Side-chain changes in a nanobody designed against CheC

The target is the chemotaxis protein CheC from Euryarchaeota.

Target sequence: MEISEEVIDGIRELVTIGVGHSAGMLNDLTNAHITLTVPDVHIFKMGQENAFTPVLYPMTPEGTSQVTMSFFGECTGSLHLIFPNKSAINLVIILTKEDESPDEMDALRVETLMEVGNIIMSSVMSSFSILLTSRLSFLFPSYQTGIWNMNNSASQVSSDIGIMARTRFEVHEKEIEGLLFFFLTESSFKHIQKRILEIMECGL

Starting nanobody (the binder), numbered sequentially along the chain: QVQLQESGGGLVQAGGSLRLSCAASGSTLSSSFVGWYRQAPGKQREFVAISFRKDADFAGSVKGRFTISRDNAKNTVYLQMNSLEPEDTAVYYCNVVKDGRLYWGQGTQVTVSA

Computed backbone of the complex, before any changes:
């Protein structure tokens, strides 16, 4: 599959706008000084992703905290927000101003991270609304923990295309990095690609 | 270095109109997504609009009242706000992405009196 630089750039910009808005919302909730960068966005066909996944998270033998939100309608797919477990705990502690003990994801921390995930993922999908003619239906976010396996996650939704965005949040002098994955059916991605090219007046 | 400057804010009575401007240097807005956000005192910064060239989408609370236009020769995007309500009172910000970084303007105050 050949993907033009205009499509890649459009996706990168929309993700950056959505994630940047979510950082502002989190800053307002916490009175934190949150800044945001989206240094990397990659688009890949499922089955071709192995070259970078281990490099991205080689240092999380304890596993990750994962928030997933599926969507259906004009486009069908899922969003996955993934943090190393320690990073997820640190983020929740900063946002709730709670004690650092215990050093684990308890039920309250899980609910807090799911709300954070809902804010981030909804903000990103709002920026993508310029590509759509109708609203999507979203399932309530779900939480998982453990060693994240992109292939198993993508297989559950029968996805053909993945979009990976590395995001960097700086919160209270701490740097927290997460990964945001979109997993899409091929038809959903082709729809997005066509809309980006039409809006950018490219590909004619 | 990207710099954004919002202007056109001010005090207006309910039902009135304002046009905000987002002028840029260091980035070409004609080939970029430009977002508009607002923040009222004590509230979160919220989405207002997103645009690219001739296309735009809006938050539900402003849809039908706000529109976007562009002047590419001036590297400027406009947010036309009609039928303003006191709930529209906020600082309005535009933003643009360049090189994986989101840049914001300094904001312009809009105050809508009853």
């Amino acid at each position: 599959m050949e993907i033009s630089e205009e499509v890649i750039d459009g996706i990168r910009e929309l993700v950056t706008i959505g994630v940047g808005h979510s950082a502002g919302m989190l800053n307002d909730l916490t009175n934190a000084h949150i800044t945001l960068t989206v240094p990397d966005v990659h688009i890949f066909k499922m089955g071709q992703e192995n070259a970078f996944t281990p490099v991205l998270y080689p240092m999380t033998p304890e596993g990750t905290s994962q928030v997933t939100m599926s969507f259906f309608g004009e486009c069908t797919g899922s969003l996955h927000l993934i943090f190393p477990n320690k990073s997820a705990i640190n983020l929740v502690i900063i946002l709730t101003k709670e004690d650092e003990s215990p050093d684990e994801m308890d039920a309250l921390r899980v609910e807090t991270l799911m709300e954070v995930g809902n804010i981030i993922m909804s903000s990103v999908m709002s920026s993508f609304s310029i590509l759509l003619t109708s609203r999507l239906s979203f399932l309530f976010p779900s939480y998982q923990t453990g060693i994240w396996n992109m292939n198993n996650s993508a297989s559950q939704v029968s996805s053909d295309i993945g979009i990976m965005a590395r995001t960097r949040f700086e919160v209270h002098e701490k740097e927290i990095e997460g990964l945001l994955f979109f997993f899409l059916t091929e038809s959903s991605f082709k729809h997005i690609q066509k809309r980006i090219l039409e809006i950018m007046e490219c590909g004619l | 270095q990207v710099q954004l400057q919002e202007s056109g804010g001010g005090l207006v009575q309910a039902g009135g109109s304002l046009r905000l401007s987002c002028a840029a240097s260091g980035s070409t807005l004609s080939s970029s997504f430009v977002g508009w956000y607002r923040q009222a005192p004590g509230k979160q910064r919220e989405f207002v609009a997103i645009s690219f060239r001739k296309d735009a989408d809006f938050a539900g609370s402003v849809k039908g009242r706000f529109t976007i236009s562009r002047d590419n020769a001036k590297n400027t995007v406009y947010l036309q706000m009609n039928s303003l309500e006191p709930e529209d009172t906020a600082v309005y910000y535009c933003n643009v992405v360049k090189d994986g970084r989101l840049y914001w303007g300094q904001g312009t105050q809009v105050t809508v009196s009853a």

All structures and binding effects described here are computed predictions rather than measurements.

Trial 1 makes the change S51L in CDR2 of the starting design, which is the initial reference. Predicted binding is reduced. Leucine replaces a small hydroxyl-bearing side chain with a larger hydrophobic one, but neither design can be placed reliably on CheC, so no contact explains the result.

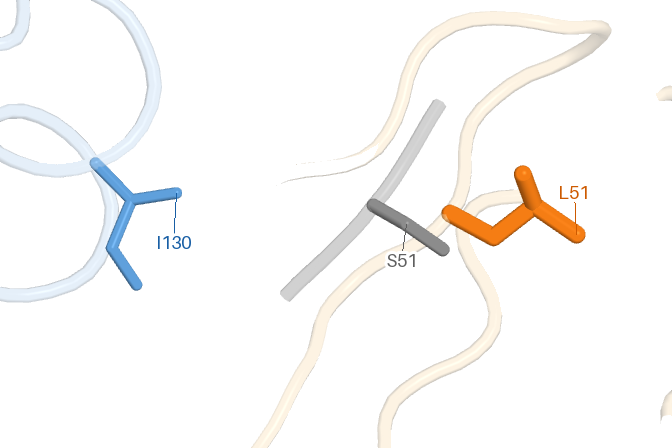
S51L near target I130, with the old side chain in gray, the new one in orange and target residues in blue. The close-ups each come from a single predicted structure, whose polar contacts are dashed; the discussion ignores those that don't recur across predictions.

Trial 2 tests V97H in CDR3, and predicted binding is reduced. Histidine is bulkier and more polar than valine. The binder's placement is uncertain with either residue, which leaves the cause open.

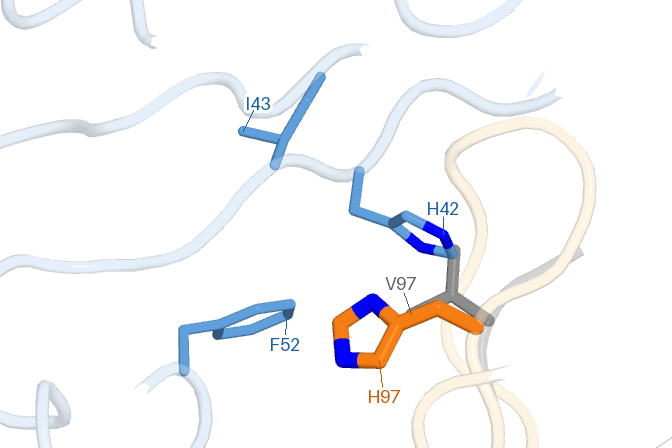
V97H with target H42, I43 and F52, the old binder superposed on the new pose.

Trial 3 introduces R53I in CDR2. The change reduces predicted binding. It trades a long, positively charged side chain for a branched hydrocarbon, but there is again no dependable model of the complex to interpret. The starting design remains the reference.

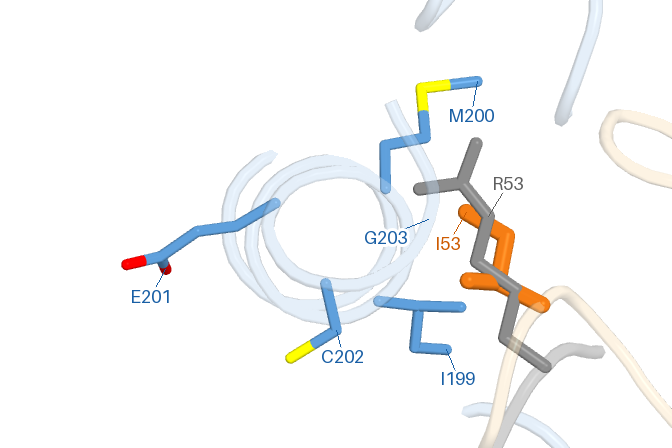
R53I beside target residues I199 through G203.

Trial 4 combines S32R in CDR1 with F52K and A56L in CDR2. Predicted binding is improved, and the binder now adopts a defined position on CheC. Binder K52 forms a salt bridge with target E13 and lies against target I199 and M200. Lysine suits such a site because its hydrocarbon stem can cover nonpolar residues while its amine reaches the glutamate. Binder R32 only grazes E13, and L56 makes no consistent contact. K52 is thus a plausible contributor, although its effect is not isolated. All three changes enter the reference.

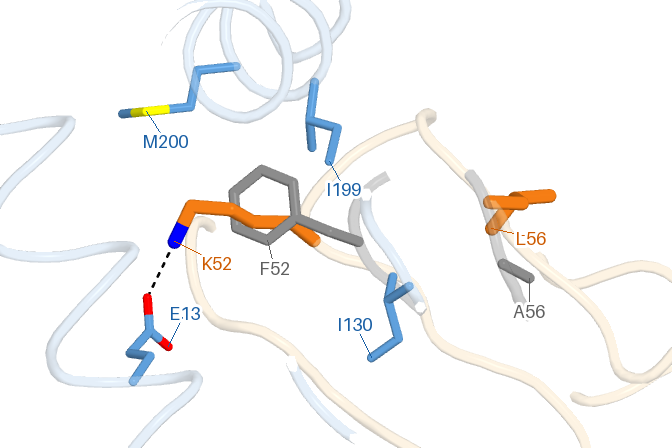
F52K and A56L with target E13, I130, I199 and M200.

Trial 5 makes F33I in CDR1, K52N in CDR2 and N95S in CDR3. Predicted binding is greatly reduced, and the defined pose is lost. In the reference, binder F33 rests against the helical target residues E13, L14 and I17 and makes a backbone hydrogen bond to E13. Isoleucine lacks its broad aromatic face, and asparagine is too short and uncharged to reproduce the K52 salt bridge. Binder N95 has no regular contact with CheC but could support the loop. Any of the three changes may contribute.

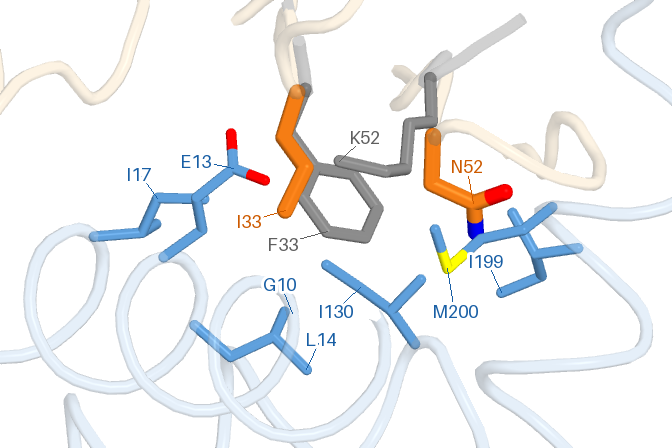
F33I and K52N superposed on the earlier pose, with target E13, L14, I17, I130, I199 and M200.

Trial 6 tests V97L, which sharply reduces predicted binding. Binder V97 sits against E13, T16 and I17 on one face of a target helix, whereas the leucine variant has no reliable placement. Both residues are hydrophobic, so the longer reach of leucine is the likelier problem.

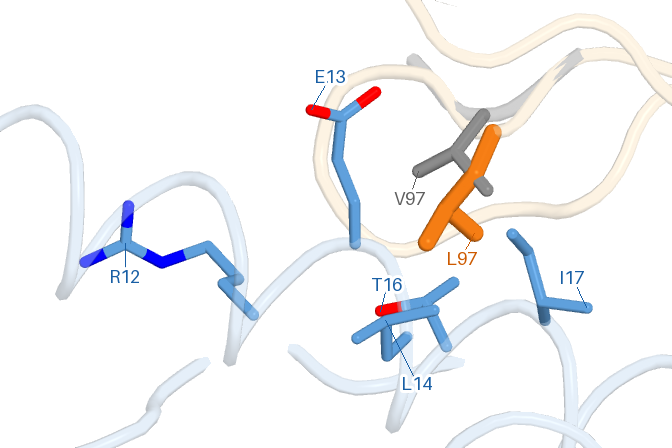
V97L superposed on the earlier pose, with target R12, E13, L14, T16 and I17.

Trial 7 makes V97I. Here too, predicted binding is greatly reduced. Isoleucine keeps the branching of valine and adds just one carbon, yet the arrangement against target E13, T16 and I17 gives way to an uncertain pose. This suggests there is little spare room beside the helix.

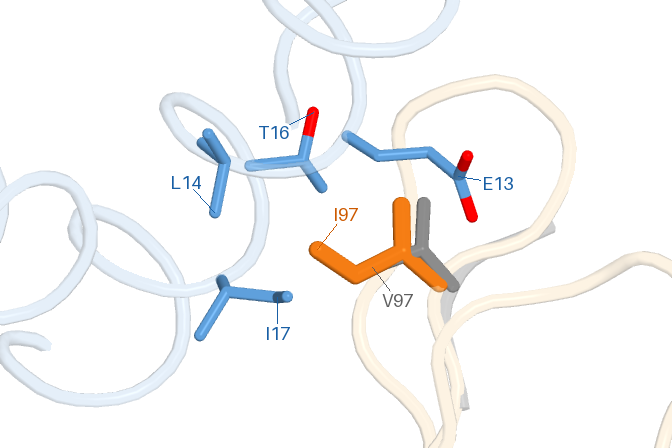
V97I superposed on the earlier pose, with target E13, L14, T16 and I17.

Trial 8 introduces V97M, and predicted binding is much reduced. Methionine is unbranched and flexible, so it can often adapt to a tight site, but it also fails to hold the pose that valine allows against the target helix. Size appears to matter more than shape here. The reference keeps V97.

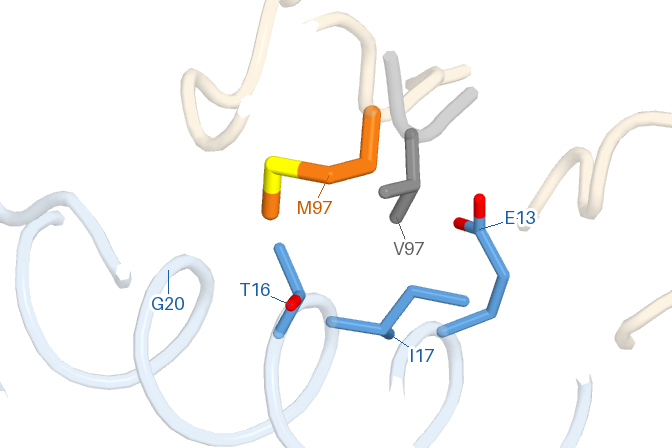
V97M with target E13, T16, I17 and G20.

Trial 9 tests L102I in CDR3. Predicted binding is reduced. Binder L102 covers target I17 and G20, where the glycine's lack of a side chain lets a neighbor approach the helix closely. With isoleucine, the model no longer settles on a pose. The two residues are isomers, so moving the branch toward the backbone probably spoils the fit or alters the loop.

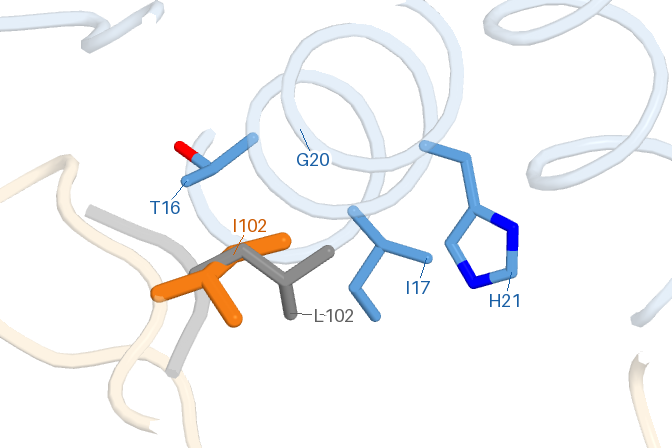
L102I with target T16, I17, G20 and H21.

Trial 10 makes I50P in CDR2, with the result that predicted binding is reduced. Binder I50 has a hydrophobic contact with target I130, and the proline variant cannot be positioned with certainty. Proline shortens the side chain, removes a backbone hydrogen-bond donor and restricts the chain, so the cost may come from local distortion as well as lost contact.

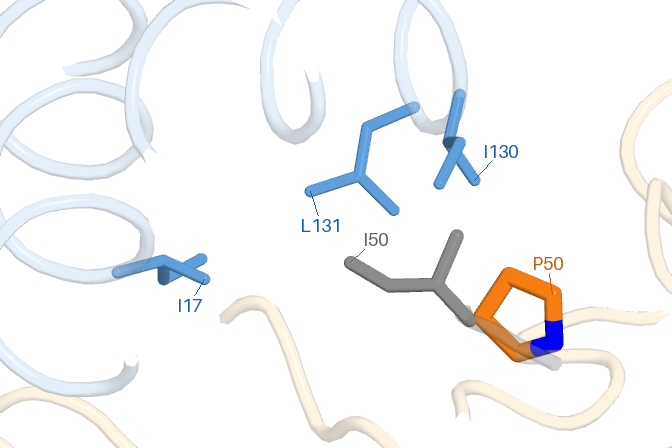
I50P with target I17, I130 and L131.

Trial 11 introduces V97A. Predicted binding is greatly improved. Where valine touches target E13, T16 and I17, alanine touches only T16, but new interactions appear elsewhere. Binder framework residue Y37 hydrogen-bonds to target H21, binder R53 hydrogen-bonds to the backbone of target M200, and binder R32 comes more fully against E13. The smaller residue probably relieves crowding and lets the surrounding surfaces meet, which fits the losses with every larger residue tried here. A97 is carried into the reference.

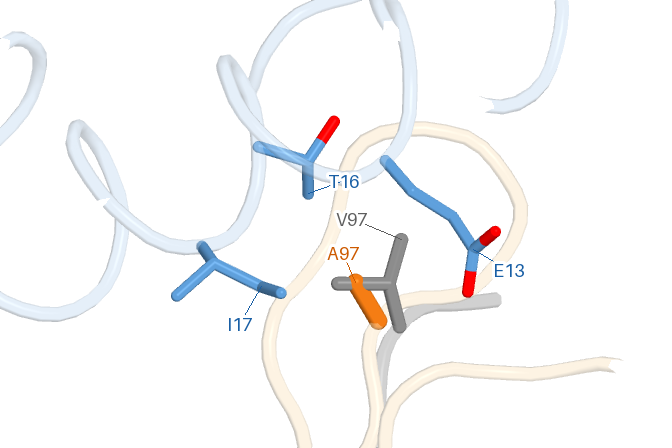
V97A with target E13, T16 and I17.

Trial 12 tests D55Y in CDR2, and the change improves predicted binding. Aspartate has no lasting contact with CheC. Tyrosine lies against target I130 and I199 and hydrogen-bonds to the I130 backbone, and its combination of a ring and a hydroxyl seems well matched to this nonpolar patch with an accessible backbone group. Nearby contacts also shift. Binder F33 now reaches I130 as binder I50 and L56 lose contact with it, A97 reaches target I17, and R32 loses its contact with E13. The reference now includes Y55.

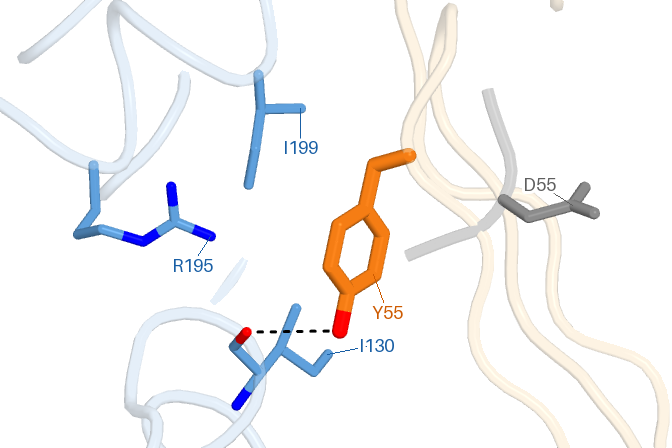
D55Y with target I130, R195 and I199.

Trial 13 combines F33T, Y55V and the CDR3 change G100F. Predicted binding is greatly reduced, and no clear pose remains. Threonine removes the ring that spans target E13, L14, I17 and I130, while valine lacks the reach and hydroxyl of binder Y55. Binder G100 makes a main-chain hydrogen bond with the main chain of target loop residue V38, a close approach that phenylalanine could obstruct. The loss cannot be divided among the three changes.

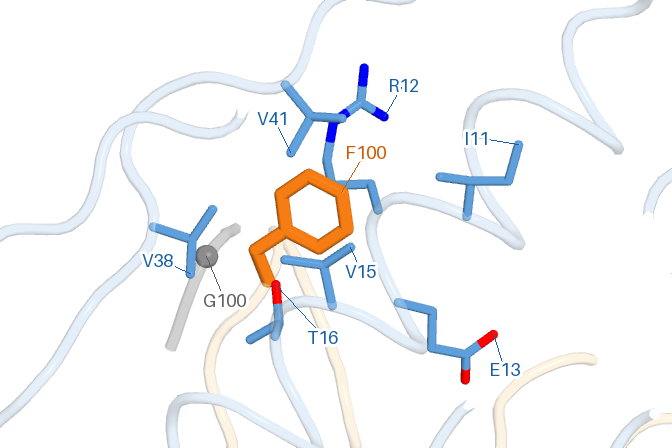
G100F superposed on the earlier pose, with nearby target residues including R12, T16, V38 and V41.

Trial 14 makes L102K, and predicted binding is sharply reduced. In the current reference, binder L102 fits against target I17, G20 and H21, but the lysine variant has no well-defined position. Lysine would bring a charge to a patch with no acidic partner among those residues. Together with L102I, this suggests that the site needs both the nonpolar character and the shape of leucine.

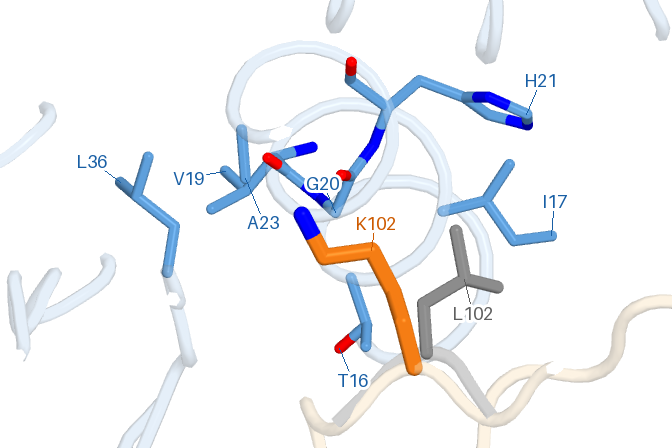
L102K superposed on the earlier pose, with target T16, I17, V19, G20, H21, A23 and L36.

Trial 15 tests A97F. The change greatly reduces predicted binding. The methyl group of binder A97 nestles against target T16 and I17, and replacing it with a bulky aromatic side chain leaves the pose unresolved. Crowding against the helix is again the likely explanation.

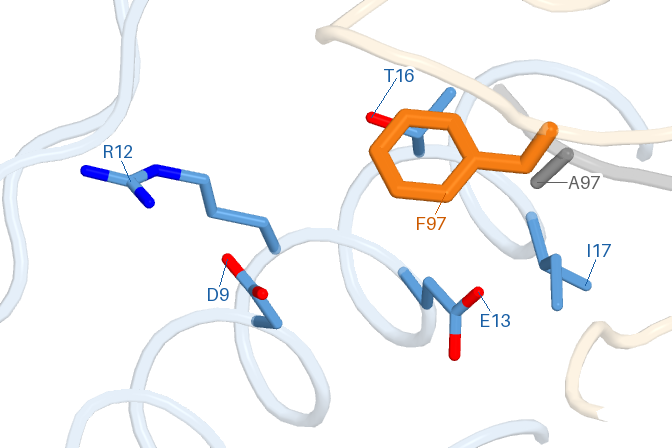
A97F with target D9, R12, E13, T16 and I17.

Trial 16 combines F33W, R53K and Y55D. Predicted binding is reduced, although the pose persists. Binder W33 keeps the contacts of phenylalanine and extends to target I199, and K53 touches target M200 as arginine does. Binder D55 contacts I199 but loses the packing and hydrogen bond of tyrosine at I130. Elsewhere, binder I50 regains I130 and A97 loses I17. Since this trial reverses the favorable D55Y change, the missing tyrosine probably accounts for some of the decline. The separate effects of W33 and K53 are unknown.

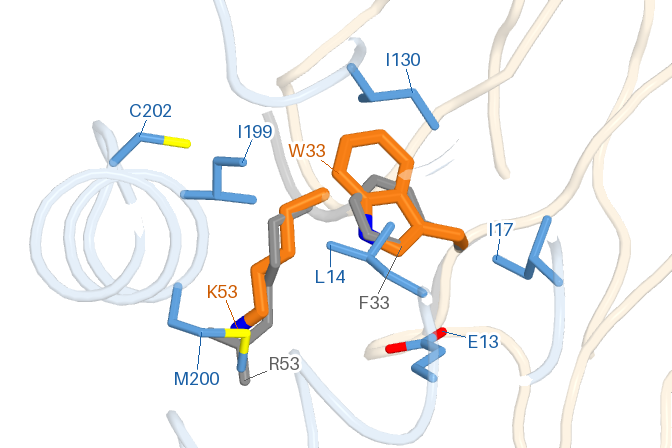
F33W and R53K with target E13, L14, I17, I130, I199, M200 and C202.

Trial 17 introduces F58Y in CDR2. Predicted binding is essentially unchanged. Neither ring engages CheC consistently, so the added hydroxyl has no evident partner on the target. A new contact between binder K54 and target C202 brings no clear benefit, and the reference keeps F58.

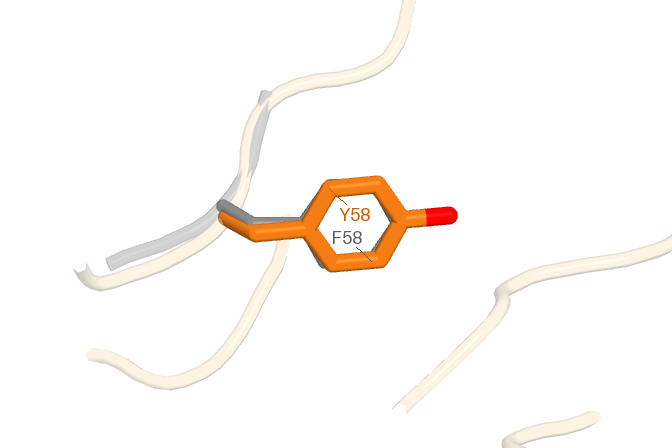
F58Y, with no target residue close enough to be drawn.

The best design overall is the one from trial 12, which carries S32R, F52K, D55Y, A56L and V97A. Its predicted binding is greatly improved over that of the starting design, and its interface is modelled with confidence.

Final sequence: QVQLQESGGGLVQAGGSLRLSCAASGSTLSSRFVGWYRQAPGKQREFVAISKRKYLDFAGSVKGRFTISRDNAKNTVYLQMNSLEPEDTAVYYCNVAKDGRLYWGQGTQVTVSA

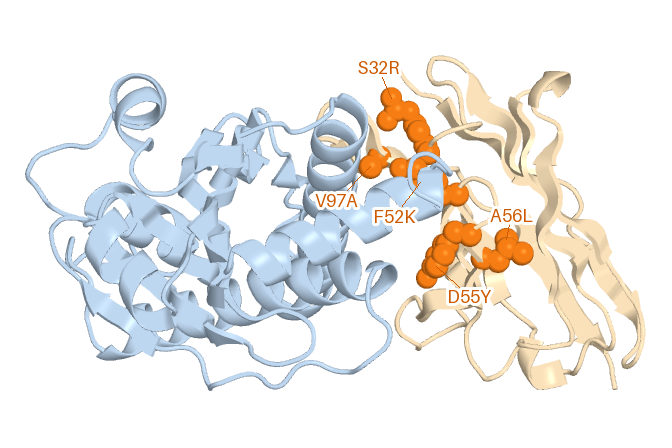
The final complex, with the target in pale blue, the binder in pale orange and side chains that differ from the start as orange spheres.

The predictions favor a binder that fits closely along the CheC helix running through E13 to H21. Binder position 97, facing target T16 and I17, does best with alanine among the residues tried. Position 102 prefers leucine over target I17, G20 and H21. An aromatic residue at binder position 33 spans target E13, L14, I17 and I130, although this position is varied only alongside others.

On the neighboring surface, the predictions favor tyrosine at binder position 55, which covers target I130 and I199 and bonds to the I130 backbone. Lysine at position 52 pairs with target E13 while lying along I199 and M200. Further modelled contacts, whose individual value is not established, complete the interface. Binder R53 touches target M200, K54 forms a salt bridge with E201, framework residues Y37 and W104 meet H21, R101 touches T37, and G100 bonds to the V38 backbone.

The predictions argue against added bulk at binder position 97, isoleucine or lysine at 102, proline at 50 and aspartate in place of Y55. They also disfavor the combinations that replace the ring at 33 with a smaller side chain while altering K52, or Y55 and G100. Overall, they favor nonpolar side chains sized to the target surface, with charged and hydrogen-bonding groups placed where CheC offers a partner.